Edits to a nanobody against a Thermotogae cofactor biosynthesis protein

The target was the dinitrogenase iron-molybdenum cofactor biosynthesis domain-containing protein from Thermotogae.

Target sequence: MKIAVPVKEKSMNSIPDDRFARAKYFLIYDPETGNEEYIEPDNSVAHGAGPMAVNMLTKKGVDALIAFHLGGNAIQAIEAAGIAFYEAFVGTAKENIDAVLRKRK

Starting nanobody, numbered sequentially along its chain: QVQLVESGGGLVQAGGSLRLSCAASGRTPIITKMGWFRQAQGKEREFVATILWIDDKTYYTNSVKGRFTISRDDATNTVYLQMNSLKPEDTAIYYCAASPILMRSLPGSEEYFGYWGQGTQVTVSS

The two are predicted to dock like this:
Amino acid sequence: MKIAVPVKEKSMNSIPDDRFARAKYFLIYDPETGNEEYIEPDNSVAHGAGPMAVNMLTKKGVDALIAFHLGGNAIQAIEAAGIAFYEAFVGTAKENIDAVLRKRK
Amino acid sequence: QVQLVESGGGLVQAGGSLRLSCAASGRTPIITKMGWFRQAQGKEREFVATILWIDDKTYYTNSVKGRFTISRDDATNTVYLQMNSLKPEDTAIYYCAASPILMRSLPGSEEYFGYWGQGTQVTVSS
Repeated sequence: MKIAVPVKEKSMNSIPDDRFARAKYFLIYDPETGNEEYIEPDNSVAHGAGPMAVNMLTKKGVDALIAFHLGGNAIQAIEAAGIAFYEAFVGTAKENIDAVLRKRK
Repeated sequence: QVQLVESGGGLVQAGGSLRLSCAASGRTPIITKMGWFRQAQGKEREFVATILWIDDKTYYTNSVKGRFTISRDDATNTVYLQMNSLKPEDTAIYYCAASPILMRSLPGSEEYFGYWGQGTQVTVSS
């Protein structure tokens, strides 16, 4: 199960970015390998940034997204893609990821 | 596709108890929460209870707090609603619902439940 988190820094210790589609980076974490991948989202579009970000996450094989909030178009896109969405809590990306993984065993 | 099947409805006298079950089956979406809604004849469907898969945190509409308990069995992807001290105003069709979207700030919002059962009738006589 690959997990995506919008982050402000290229680190598991980063705080999640409070923006989803226009976040500085997406952390994509694979708990089976321990691999951390960091992606800069494409911010060149004026409209549809949320659905475009969701499409990129789908292409990366993301199963779950952790973020503080999503816009309505992003919510629709996440649901259509079959990606689980978890509302982030105040803490690091690692703390948020560990909470999701602990209950998804 | 997720399939939700409710059971346990029926007729009961006021003050009685019923336990509803809902099993989720089918192809694997990741489910982040499940819940119960109800619709009385002539009324809009209303939130009853929800449980979050991540931490088992539960939420209830005010009219059922202290009388209804939602719980789950992770091994069988089943959610339960224990309904005690039933009142005639609890009479409704009860729907099981599931969502891939966990919004802690909006735990009872119907908008975030993408999968619904067919409903089971609960009738509470005076």

All structures and binding outcomes here were computed, and none was measured in an assay.

The first mutant changed binder Pro100 to Leu in CDR3, where the proline made a backbone-to-backbone hydrogen bond with Phe85 in a target strand. The variant lost predicted affinity, so the starting design remained the incumbent, or best design so far. The mutant could not be placed reliably on the target. In this sequence background, proline's rigidity may have helped position the loop.

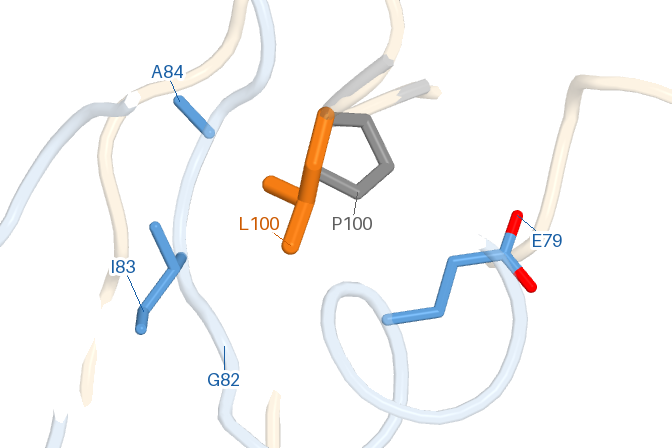
Binder Pro100 to Leu, with the old side chain gray, the new one orange, and target Glu79, Gly82, Ile83 and Ala84 blue. Dashes in these pictures mark polar contacts in a single prediction; the text goes by what most predictions agree on, which may be fewer bonds.

Next came Leu102 to His in CDR3. The leucine paired its backbone with target Phe85 and Glu87 and lay against target Tyr86. The edit made for a worse predicted binder and was dropped. No dependable complex emerged, perhaps because a polar imidazole replaced leucine's hydrophobic contact poorly.

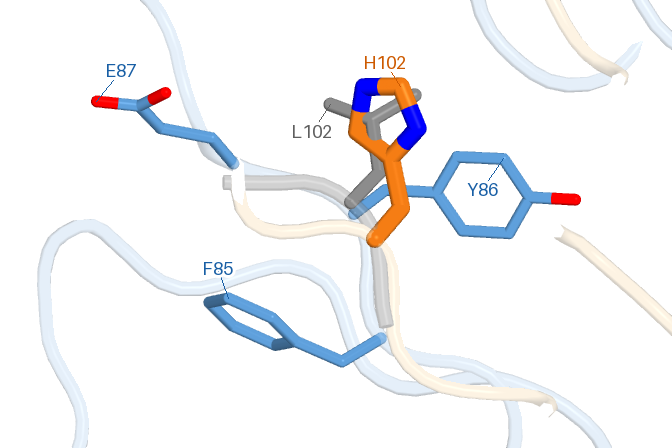
Binder Leu102 to His beside target Phe85, Tyr86 and Glu87.

A triple mutant combined binder Pro29 to Asn, Pro100 to Leu and Arg104 to Tyr. Pro29 in CDR1 had no lasting contact, while in CDR3 Pro100 and Arg104 made backbone hydrogen bonds to target Phe85 and Glu87, respectively. Predicted binding was far stronger than the incumbent's, and all three edits were carried forward.

The Asn29 backbone now bonded to the target's own Arg104. Leu100 and Tyr104 kept their backbone bonds and added packing against target Gly82 and Glu87, respectively. Elsewhere, binder Arg27 gained a hydrogen bond to the target Gly82 backbone, while binder Ile30 lost some packing and binder Ser105 lost its backbone bond to target Glu87. Since Leu100 alone had been unfavorable, its effect probably depended on the accompanying edits, and no single edit could take the credit.

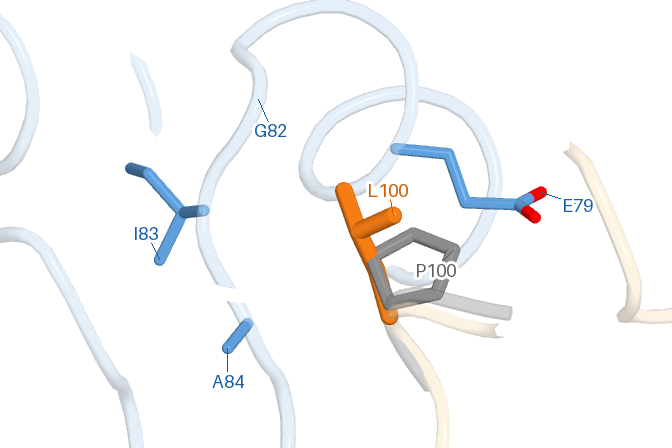
Binder Pro100 to Leu in the triple mutant, with target Glu79, Gly82, Ile83 and Ala84.

Binder Tyr104, which rested against target Glu87 and bonded to it through the backbone, was changed to Glu. With this edit in place, the binder was predicted to underperform the incumbent, and tyrosine stayed. The backbone bond survived, but two negative charges now sat close together and binder Ile101 lost its packing on target Glu79. Repulsion was the likely cause.

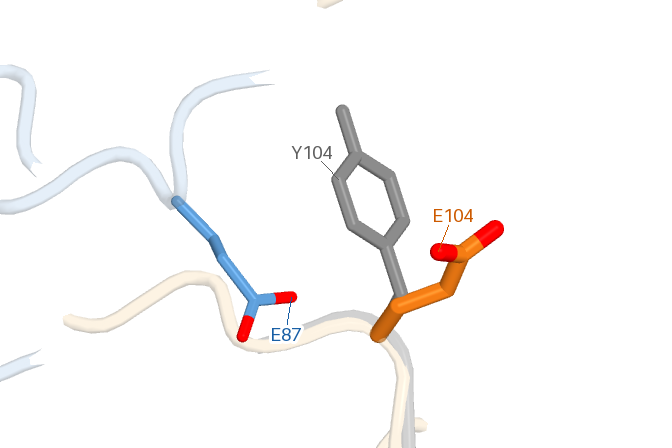
Binder Tyr104 to Glu beside target Glu87.

Ile30 to Asn, Asp55 to Asn and Leu102 to His were tried together. Ile30 in CDR1 grazed target Asp63, Gly82, Ala84 and Arg104, Asp55 in CDR2 grazed target Lys103, and Leu102 held the target strand around Tyr86. The variant lost a great deal of predicted affinity and was discarded. It had no trustworthy bound arrangement. His102 had been unfavorable alone and probably contributed, but the part played by the asparagines was unresolved.

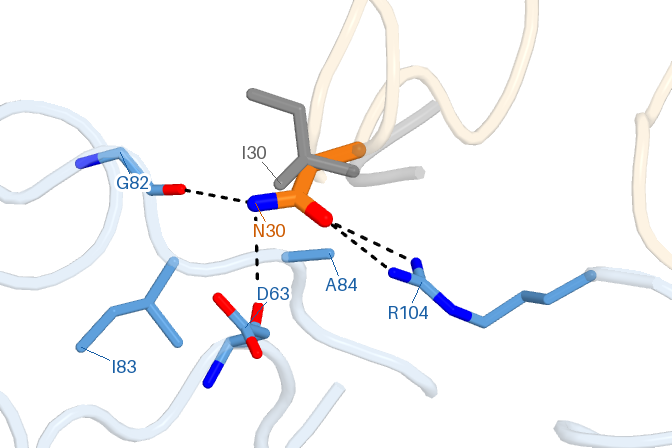
Binder Ile30 to Asn among target Asp63, Gly82, Ala84 and Arg104.

Arg27 to Leu altered a CDR1 residue that formed a salt bridge with target Asp63 and a hydrogen bond to the target Gly82 backbone. It made for a far worse predicted binder, so arginine was kept. The mutant's placement was uncertain. A leucine side chain can supply neither interaction, which suggested that Arg27 was an important polar anchor.

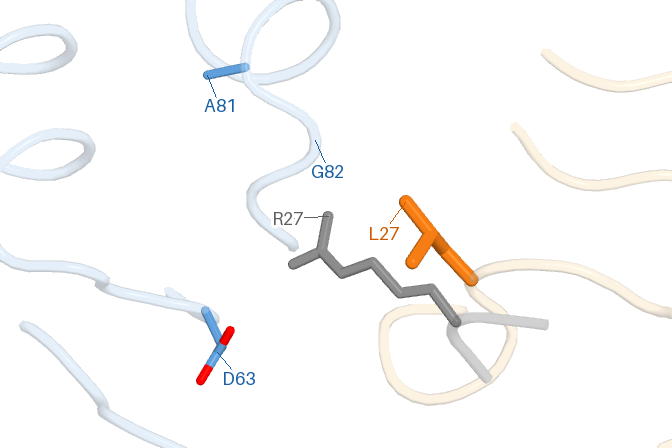
Binder Arg27 to Leu near target Asp63, Ala81 and Gly82.

Gly114 in CDR3, which had no consistent target contact, was changed to Lys. Modelled binding was stronger than the incumbent's, and this mutant took its place. Lys114 hydrogen-bonded to the backbone of Glu79 in a target helix, although binder Tyr112 lost its packing on target Ile75. The long side chain probably helped by bringing a donor to a spot glycine could not reach.

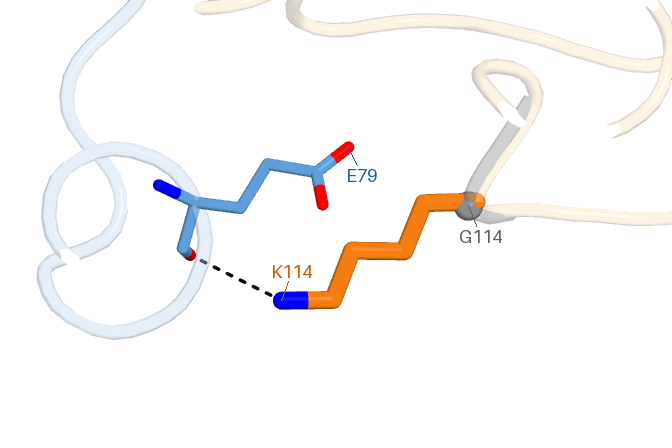
Binder Gly114 to Lys beside target Glu79.

Trp53 to Leu replaced a CDR2 ring that leaned on target Arg104. With leucine in place, the binder was predicted to match the incumbent, and the edit was not adopted. Leu53 only brushed target Lys103, so the tryptophan's packing seemed to contribute little.

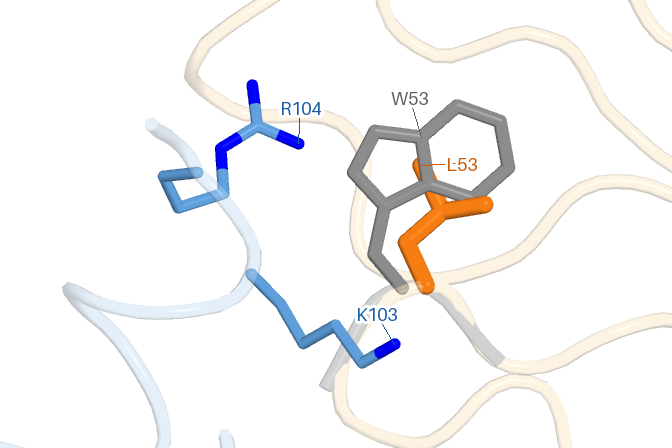
Binder Trp53 to Leu near target Lys103 and Arg104.

Tyr112 in CDR3, now in only light contact with target Ile75 and Glu79, was changed to Arg. The variant kept about the same predicted affinity, and the incumbent stood. Arg112 formed a salt bridge with target Glu79. The cost of drawing both charges out of water may have offset their attraction.

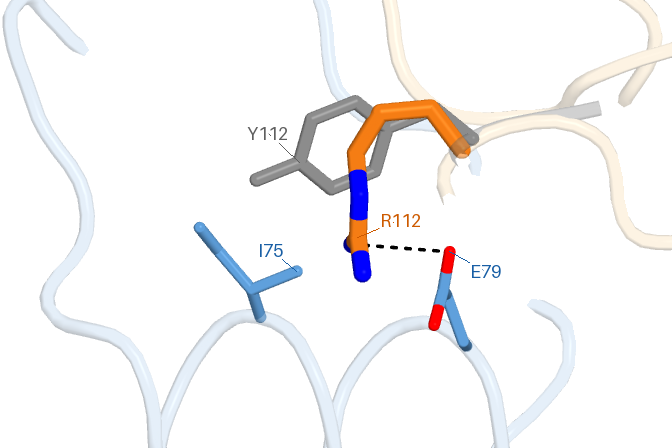
Binder Tyr112 to Arg near target Ile75 and Glu79.

Tyr104 to Glu was tried again, now alongside Lys114, with the tyrosine still packed against and backbone-bonded to target Glu87. It made for a worse predicted binder and was set aside. As before, the backbone bond held while the carboxylates sat close together, supporting the inference that an acid was unwelcome here.

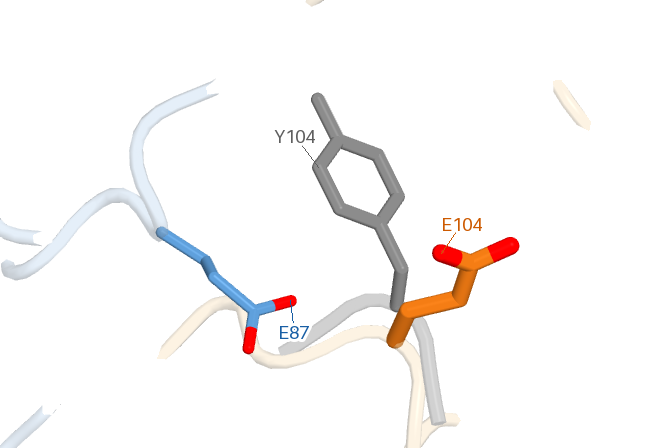
Binder Tyr104 to Glu in the Lys114 background, with target Glu87.

Leu102 to Ile exchanged isomers at the binder position that paired with target Phe85 and Glu87 and packed against target Tyr86. Computed binding was far weaker than the incumbent's, and leucine stayed. Ile102 kept all these interactions, so the contacts did not explain the loss. Branching nearer the backbone might have subtly spoiled the fit.

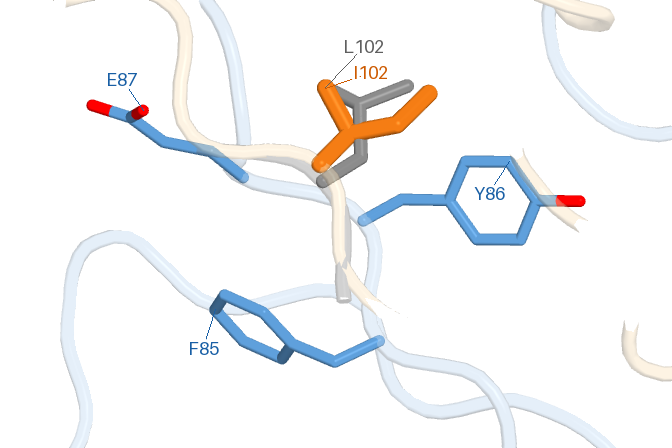
Binder Leu102 to Ile along target Phe85, Tyr86 and Glu87.

Another mutant carried Arg27 to Val, Thr32 to Ile and Leu100 to Ser. Arg27 bonded to target Asp63 and Gly82, Thr32 in CDR1 sat against target Tyr86, and Leu100 engaged target Gly82 and Phe85. With these edits, the binder was predicted to fall far short of the incumbent, and none was kept. No reliable binding geometry was found. Losing Arg27 was a plausible cause, given the earlier leucine result there, though the other edits could have contributed.

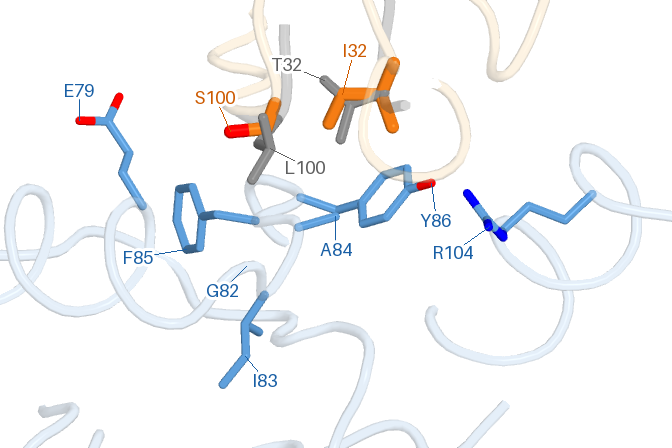
Binder Leu100 to Ser and Thr32 to Ile, with target residues including Gly82, Phe85 and Tyr86.

Asn29 to Pro, Ile31 to Phe and Tyr112 to Ile followed as a set. The two CDR1 residues made backbone hydrogen bonds to target Arg104, and Tyr112 skimmed target Ile75 and Glu79. The variant showed a large loss of predicted affinity and was rejected. Pro29 merely grazed target Gly82, Phe31 grazed target Tyr86 and Arg104, and Ile112 had no stable contact. Binder Arg27 and Lys114 also lost their bonds to the target backbone, while binder Ile30 gained packing on target Met1 and Ala84. CDR1 had probably shifted at the expense of its hydrogen bonds.

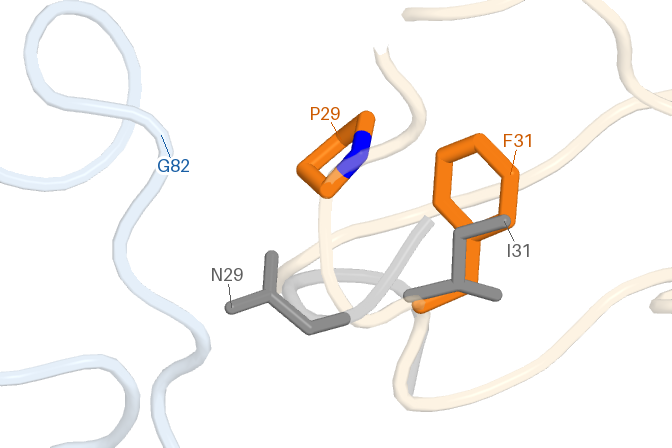
Binder Asn29 to Pro and Ile31 to Phe with target Gly82, the old binder overlaid on the new pose.

Binder Ile31, whose backbone bonded to target Arg104, was then changed to Tyr on its own. This made for a worse predicted binder, and isoleucine was retained. Tyr31 lacked the bond and only lightly touched target Tyr86. Together with the Phe31 mutant, this suggested that a bulky ring displaced the backbone here.

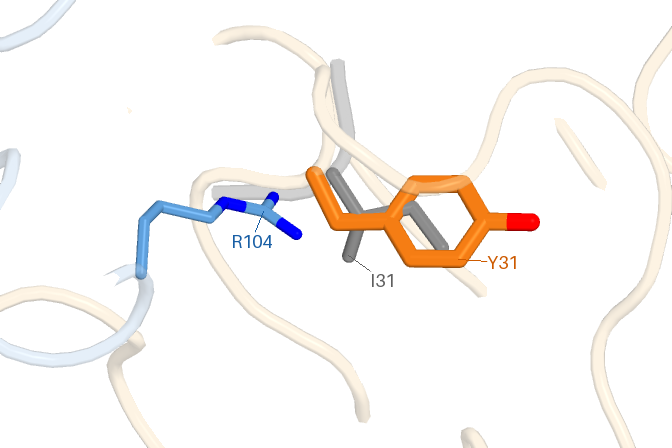
Binder Ile31 to Tyr near target Arg104.

Thr32 to Arg, Ile54 to Ser and Ile101 to Leu changed one residue in each CDR. Thr32 packed against target Tyr86, Ile54 against target Tyr86, Ala99 and Val100, and Ile101 against target Phe85. Predicted binding was far weaker than that of the incumbent, which stayed. The complex could not be modelled with confidence. Crowding the target's Tyr86 with arginine and putting serine on a hydrophobic patch were plausible causes, but no edit was isolated.

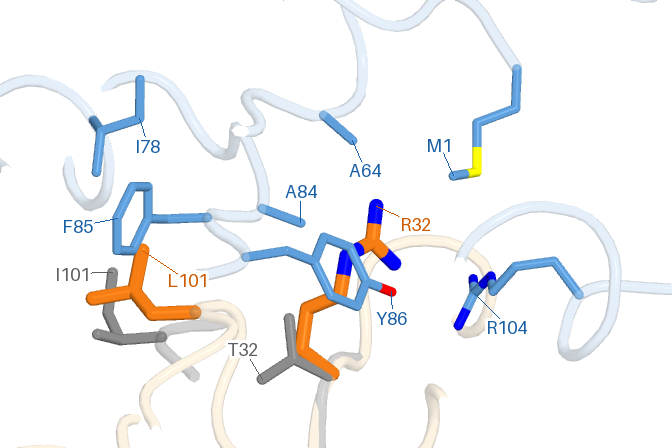
Binder Thr32 to Arg and Ile101 to Leu, overlaid on the earlier design's pose, with target residues including Ile78, Phe85 and Tyr86.

Pro107 in CDR3 had no persistent target contact and was changed to Ile. With this edit in place, the binder was predicted to outbind the incumbent and replaced it. Ile107 had no persistent contact either, but binder Tyr112 regained its packing on target Ile75. The benefit was probably indirect, with removal of the proline letting the loop settle differently.

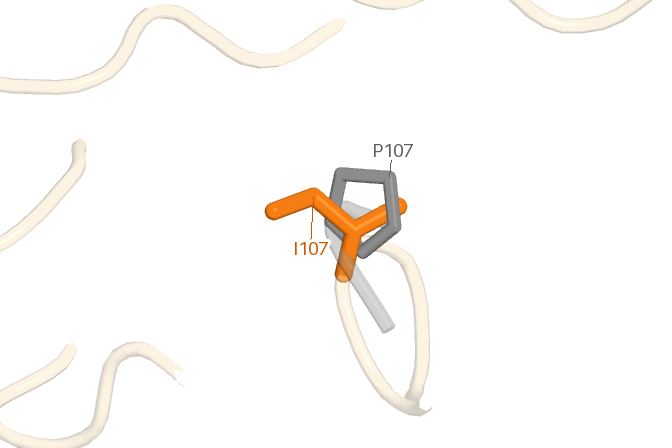
Binder Pro107 to Ile, with no target residue near enough to be drawn.

Ile30 to Val, Ile31 to Val and Leu100 to Phe were combined. Ile30 lightly touched target Asp63, Gly82 and Ala84, Ile31 bonded to target Arg104, and Leu100 covered target Gly82 while pairing with target Phe85. The variant lost predicted affinity by a wide margin and was dropped. All those contacts persisted, and Val30 also brushed target Arg104, so the contacts left the loss unexplained.

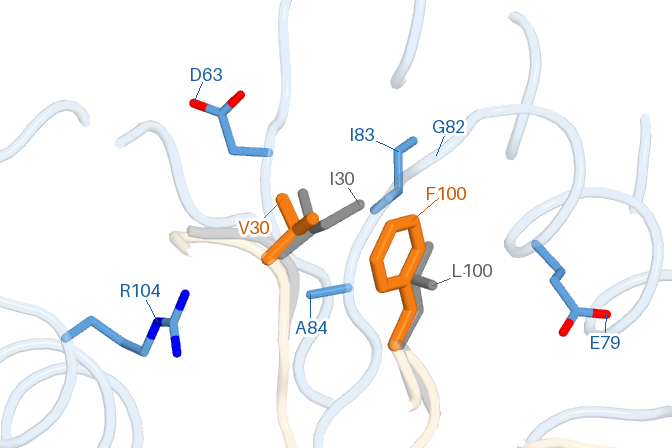
Binder Leu100 to Phe and Ile30 to Val, with target residues including Asp63, Gly82, Ala84 and Arg104.

Trp53 to Leu was revisited, with the tryptophan now only skimming target Lys103 and Arg104. The edit made for essentially unchanged predicted binding and was not kept. Leu53 again grazed target Lys103, consistent with a peripheral position that accepted either side chain.

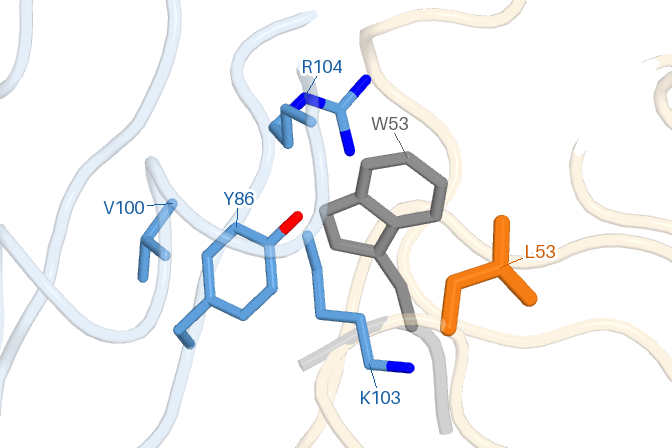
Binder Trp53 to Leu with target Tyr86, Val100, Lys103 and Arg104.

Asp55 to Trp, Asp56 to Glu and Tyr104 to Trp were made together. In CDR2, Asp55 grazed target Lys103 and Asp56 formed a salt bridge with it, while Tyr104 in CDR3 engaged target Glu87. Computed binding was weaker than the incumbent's, and the edits were discarded. Trp55 packed against target Tyr86 and Ala99 and bonded to the latter's backbone, and Trp104 preserved the tyrosine's contacts. However, Glu56 lost the salt bridge and binder Ile54 lost its packing on target Ala99. These losses may have outweighed the added contacts.

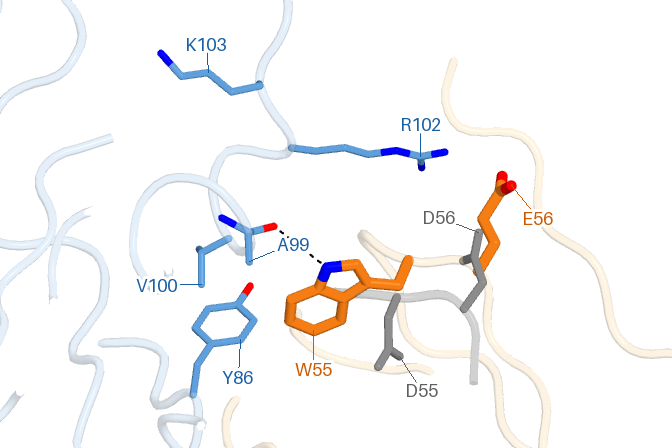
Binder Asp55 to Trp and Asp56 to Glu with target Tyr86, Ala99, Val100, Arg102 and Lys103.

The best design overall carried Pro29 to Asn, Pro100 to Leu, Arg104 to Tyr, Pro107 to Ile and Gly114 to Lys. It was predicted to bind far better than the start, with a confidently modelled interface.

Final sequence: QVQLVESGGGLVQAGGSLRLSCAASGRTNIITKMGWFRQAQGKEREFVATILWIDDKTYYTNSVKGRFTISRDDATNTVYLQMNSLKPEDTAIYYCAASLILMYSLIGSEEYFKYWGQGTQVTVSS

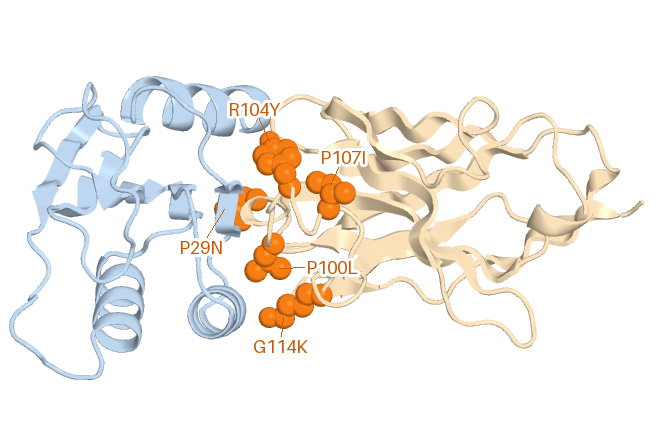
The whole final complex, with the target pale blue, the binder pale orange, and side chains that differ from the start as orange spheres.

The predictions favored a CDR3 that paired its backbone with the target strand from Phe85 to Glu87, through binder positions 100 and 102. Leucine was preferred over both His and Ile at 102, whereas Leu100 was accepted only in company with Asn29 and Tyr104. Hydrophobic binder residues Ile101 and Met103 covered target Phe85, and neutral, aromatic Tyr104 lay against target Glu87. Binder Lys114 was favored beside target Glu79, and Ile107 probably helped through loop shape.

In CDR1, the predictions favored a positively charged Arg27 facing target Asp63, backbone bonds from Asn29 and Ile31 to target Arg104, and a compact Thr32 against target Tyr86. In CDR2, the best design kept hydrophobic Ile54 on target Tyr86, Ala99 and Val100, and the short acid Asp56 opposite target Lys103, though binder positions 29, 32, 54 and 56 were never edited alone. The models argued against an aliphatic residue at binder position 27, an aromatic ring at 31 and an acid at 104, and against assuming that a conservative swap or an added contact would preserve or improve predicted binding.